# A minibinder against a Vibrio VOC family protein

An exposed strand beside a helix poses two chemical problems at once. The strand offers backbone groups that need well-aligned hydrogen-bond partners, while the helix presents polar, charged and greasy side chains that must be accommodated close by. A 75-residue minibinder faced such a site on a VOC family protein from Vibrio.

Target sequence: MLTINSFVLYVENIHVSQTFYSRLFDCEVTLLSPTFASMPLSHSVKLTLKQSDALTPISMVKGGGAELSLSVADGHQLELVYNKWKEMGVDFIQPPMTSVYGLNFVATDPDKHRIRVFISE

Starting binder sequence: GEPELVTEIVRAKGNVVEITYTFKSEEQAKESESKIREIAKDIARYFEKNYSVELSIEHEGNKIILRVRFRDKNQ

All structures and binding effects described here were computed, and none was measured. A script chose the replacements, always in the binder, and each trial was compared with the running best.

## The strand edge and the neighbouring helix

Trial 1, E8->D, improved predicted binding and became the running best. The starting design had no reliable placement on the target. In the new design D8, on the binder's first strand, hydrogen-bonded to target Q18, lay against target L31 and paired with its backbone. The shorter acid probably fitted where the two strands had to approach closely.

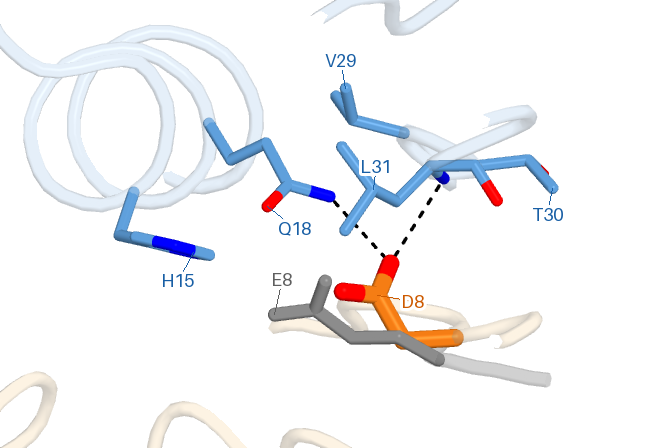
E8->D near target Q18 and L31, with the old side chain gray, the new one orange and target residues blue. Throughout, dashed lines are the polar contacts of just the one model drawn; the text follows the consensus of the predictions, so the two can differ.

In trial 2, Y46->E was inferior by the score. Y46, on the binder's helix, had rested against target V16 and P110, and with glutamate the complex could no longer be modelled with confidence. A carboxylate was presumably a poor substitute for a ring on this nonpolar patch.

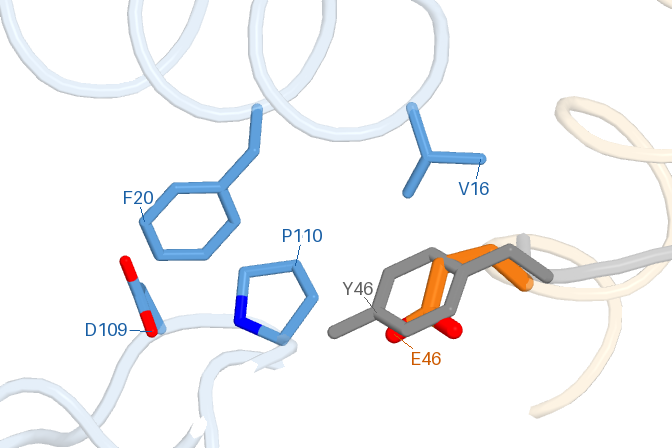
Y46->E near target V16, F20 and P110.

Trial 3, V10->Y, left predicted binding essentially unchanged. On the first strand, V10 had contacted target Q18 and S22 and paired with the backbone of target V29. Tyrosine only grazed target S22, C27 and E28, but a new salt bridge between binder K49 and target D91 may have offset the loss.

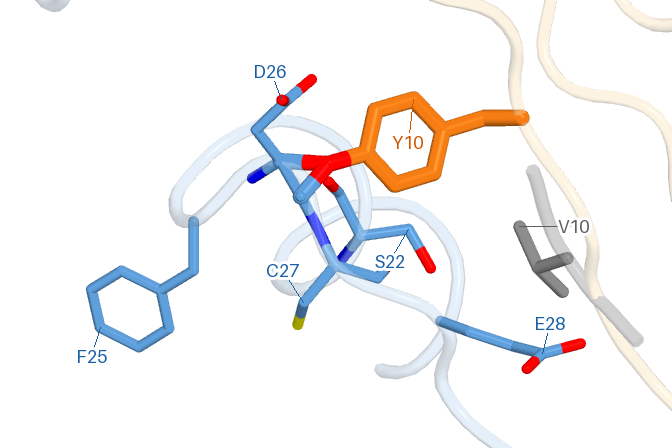
V10->Y near target S22, C27 and E28, with the old binder laid onto the new pose.

For trial 4, D8->T + F47->M, the predicted effect was negative. D8 had engaged target Q18 and L31, and F47 on the binder's helix had covered target T19 and F20. The variant had no dependable binding geometry, and neither replacement could be blamed alone.

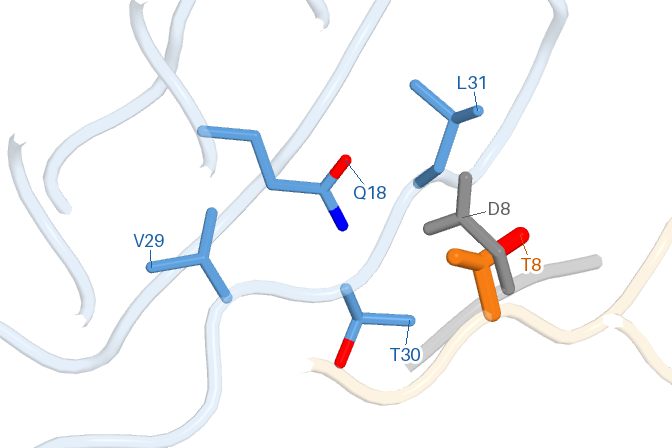
D8->T near target Q18 and L31.

Trial 5, D8->M + V10->Y, was level with the running best by the score. M8 gave up the hydrogen bond to target Q18 but touched target H15 and kept the pairing with target L31. Y10 hydrogen-bonded to target H15 and Q18, this time staying paired with target V29. The bridge from binder K49 to target D91 appeared again, while binder A12 lost its backbone bond to target S22. Gains and losses apparently cancelled.

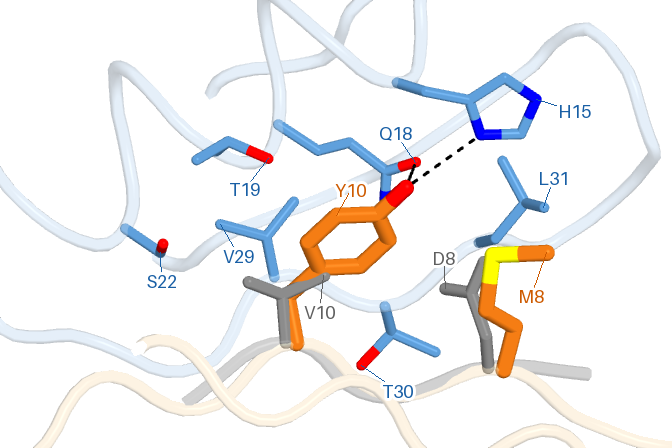
D8->M + V10->Y near target H15, Q18, V29 and L31.

## The binder's loops and helix face

Trial 6, P3->T, had no appreciable predicted effect. Neither residue made lasting contact with the target from this loop near the binder's N-terminus.

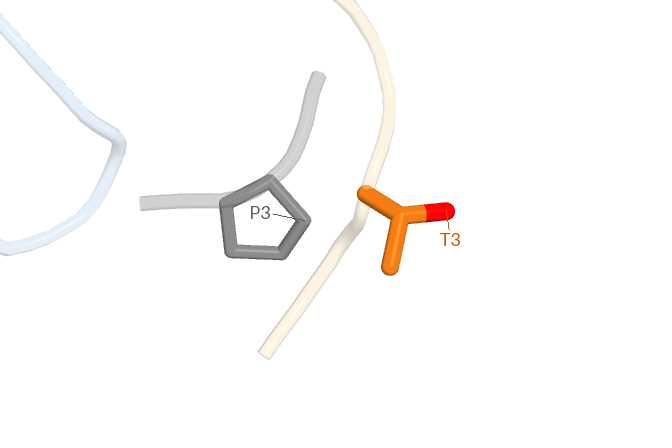
P3->T, with the old binder laid onto the new pose and no target residue close enough to draw.

I43->T, in trial 7, was expected to hurt binding. I43 had reached from the binder's helix to target H15 and T19, whereas the threonine variant found no convincing placement. A smaller, more polar side chain probably left too little hydrophobic surface between the helices.

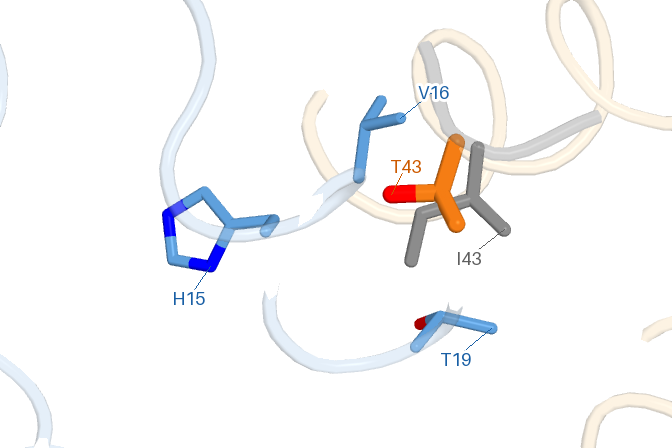
I43->T near target H15, V16 and T19.

With Y51->W in trial 8, predicted binding stayed about the same. From a binder loop, Y51 had hydrogen-bonded to target R23 and the backbones of target E87 and M88. Tryptophan lay against the latter two and kept only the bond to M88, while binder T7 gained one to the backbone of target L31. These new contacts may have made up for the missing hydroxyl. The running best still carried only E8->D.

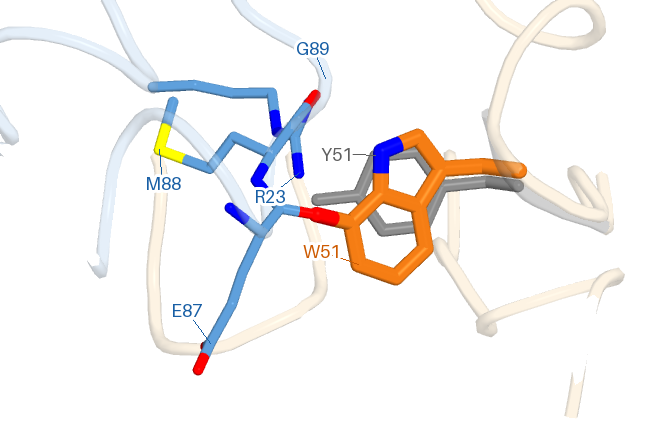
Y51->W near target R23, E87 and M88.

## The binder's sheet

Trial 9, D8->S + V17->E, was superior by the score, and both replacements were carried forward. S8 kept the hydrogen bond to target Q18 and the backbone pairing with target L31 without carrying a charge. On the second strand, E17 retained valine's contacts with target T19 and R23 and added a hydrogen bond to target S22. Binder F47 gained contact with target R23, and binder A12 lost its bond to target S22. Either replacement could have supplied the benefit.

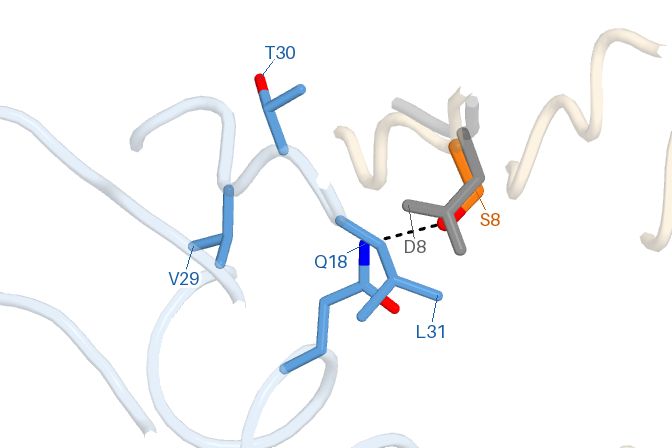
D8->S near target Q18 and L31.

Trial 10, S8->E, sharply reduced predicted binding. Serine's bonds to target Q18 and L31 gave way to an uncertain placement, as in the starting design. Aspartate had been tolerated here, as had methionine alongside Y10, so the likely problem was length and charge together.

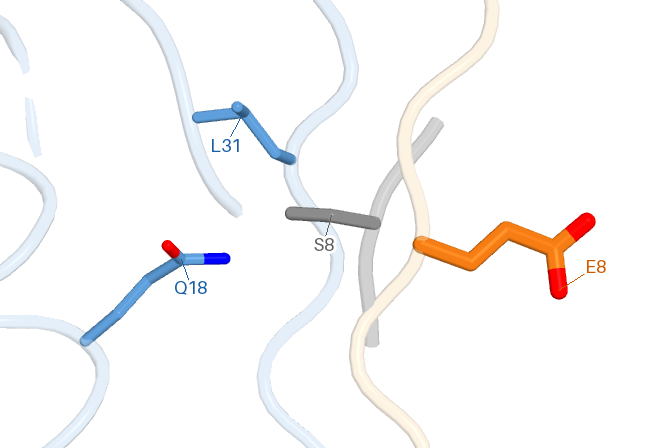
S8->E near target Q18 and L31.

The predicted effect of R11->K in trial 11 was neutral, and arginine stayed. On the first strand, R11 had only brushed target E28, and lysine settled more closely against it. Both offered a positive charge to this acidic neighbour, which may explain the tie.

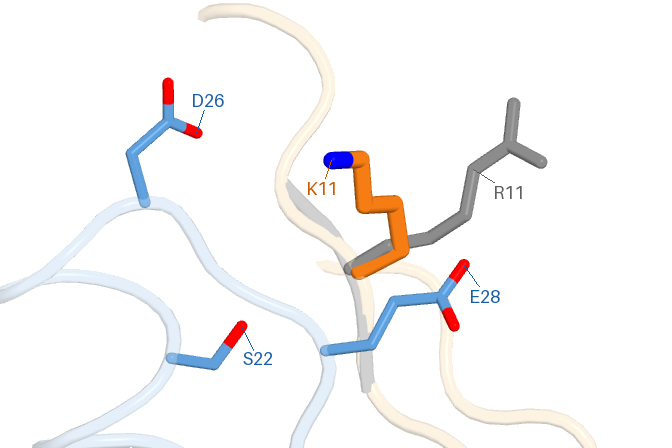
R11->K near target D26 and E28.

In trial 12, V10->A was far superior by the score and entered the running best. Alanine kept the contact with target Q18 and the pairing with target V29 but no longer touched target S22. Binder R11 now lay against target D26 and C27 and hydrogen-bonded to the D26 backbone, while binder E17 and F47 lost contact with target R23. Removing two methyl groups plausibly let the strand seat better.

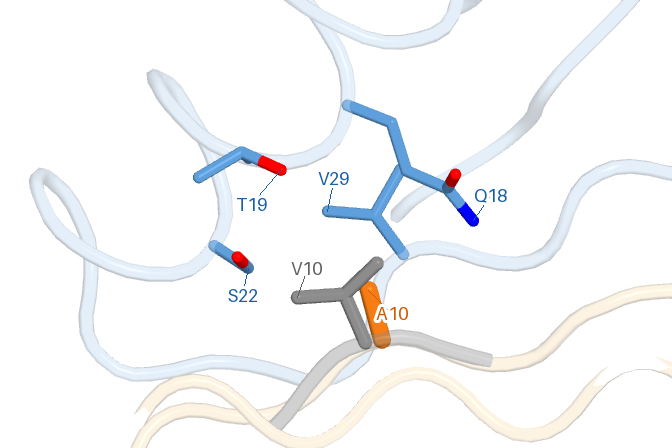
V10->A near target Q18, S22 and V29.

## Along the target helix

Trial 13, I43->M, left predicted binding about unchanged and was not kept. Methionine still touched target H15 and exchanged target T19 for V16. Set beside the threonine result, this suggested that a sizeable hydrophobic side chain mattered more than its exact shape.

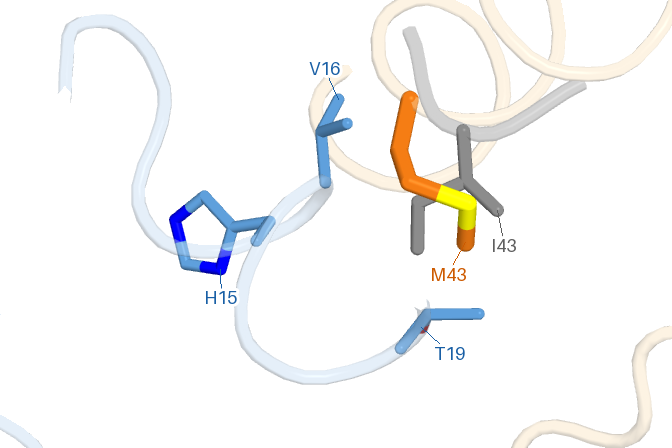
I43->M near target H15, V16 and T19.

A10->E, in trial 14, had a strongly negative predicted effect. Glutamate kept alanine's contacts and added hydrogen bonds to target T19 and S22, and binder E17 regained target R23. However, binder R11 lost its hold on target D26, including a salt bridge. That loss, perhaps with the cost of partly burying a charge, seemed to outweigh the extra bonds.

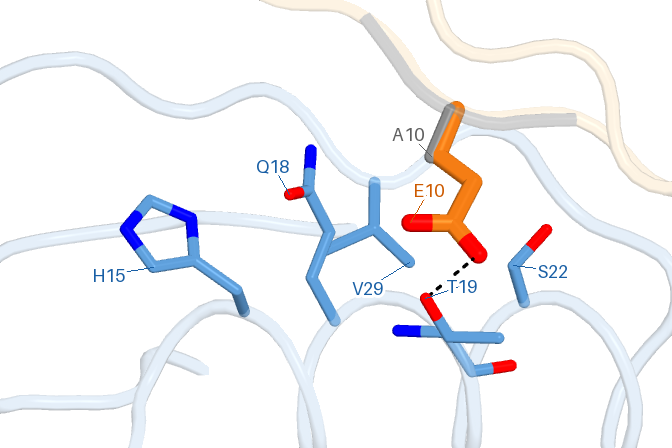
A10->E near target Q18, T19, S22 and V29.

Trial 15, F47->Y, was expected to help and was retained. Phenylalanine had rested on target T19 and F20. Tyrosine lay against target T19 and R23 and hydrogen-bonded to T19 and the F20 backbone. Binder I19 also reached target T19, while binder N50 lost its bond to the backbone of target G89. A ring tipped with a hydroxyl appeared to suit this partly polar surface.

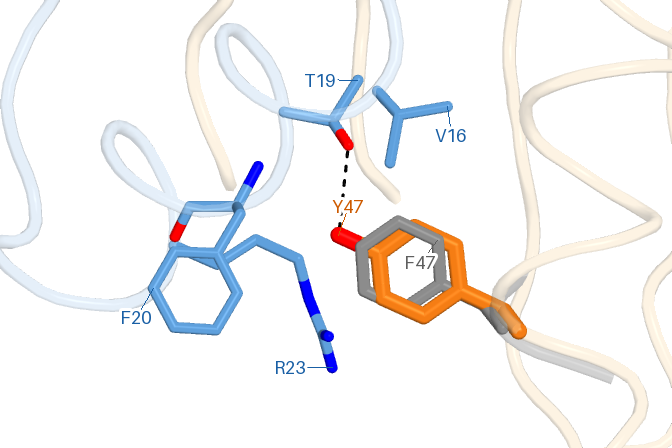
F47->Y near target T19, F20 and R23.

## The rim and the paired strands

In trial 16, L5->I + Y51->F + F70->L improved predicted binding, and all three joined the running best. In the binder's N-terminal loop, I5 skimmed target H15 and L31, where leucine had made no steady contact. F51 gave up tyrosine's hydrogen bonds and sat against target M88 and G89. On the fourth strand, L70 touched target R23 as phenylalanine had. Binder Y46 gained contact with target F20, and binder N50 recovered its bond to target G89. The binder's helix may have settled better, but no single replacement could be credited.

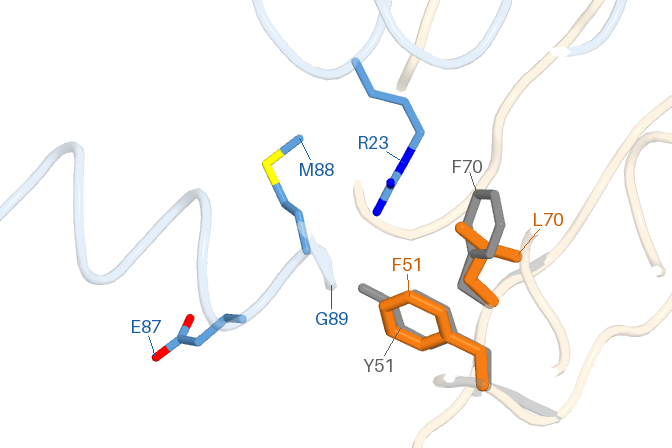
Y51->F + F70->L near target R23, M88 and G89.

Trial 17, A10->T, reduced predicted binding. Threonine preserved alanine's contacts and added hydrogen bonds to target S22 and the backbone of target V29, so the contacts alone did not explain the loss. Its branched side chain may have crowded the site as valine's seemed to.

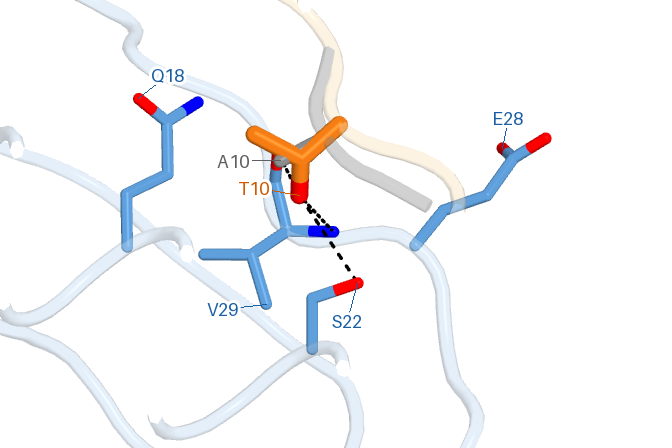
A10->T near target Q18, S22 and V29.

## The whole interface

The overall best was the design from trial 16, which was far superior to the start by the score and had a confidently predicted interface. Relative to the start, it carried L5->I + E8->S + V10->A + V17->E + F47->Y + Y51->F + F70->L.

Final binder sequence: GEPEIVTSIARAKGNVEEITYTFKSEEQAKESESKIREIAKDIARYYEKNFSVELSIEHEGNKIILRVRLRDKNQ

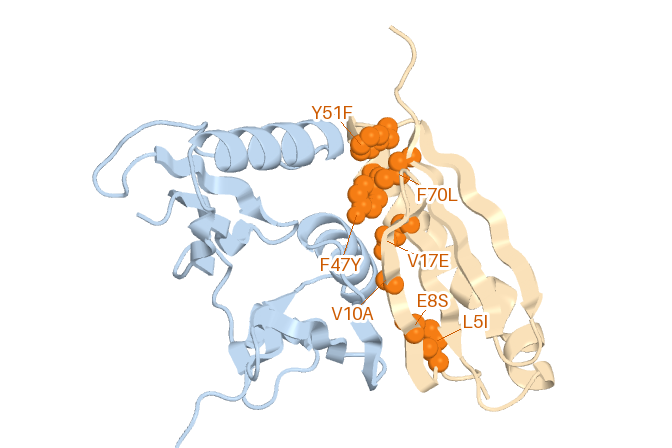
The final complex, with the target pale blue, the binder pale orange and side chains that differ from the start as orange spheres.

The predictions favored a binder strand paired with the backbone of target L31 and V29 through binder positions 8 and 10. Position 8 was well served by serine or aspartate, short polar residues able to bond to target Q18. Position 10 did best with alanine, which went with binder R11 reaching target D26. Binder E17 added a bond to target S22, although its own contribution was never isolated.

On the binder's helix, the predictions favored a sizeable hydrophobic residue at 43 against target H15, tyrosine at 46 over target V16 and P110, and tyrosine at 47 to combine packing with hydrogen bonds around target T19 and F20. Binder position 51 accommodated different aromatic rings beside target M88. The predictions disfavored glutamate at binder positions 8, 10 and 46 and threonine at 10 and 43, even when, as at position 10, the replacement added hydrogen bonds.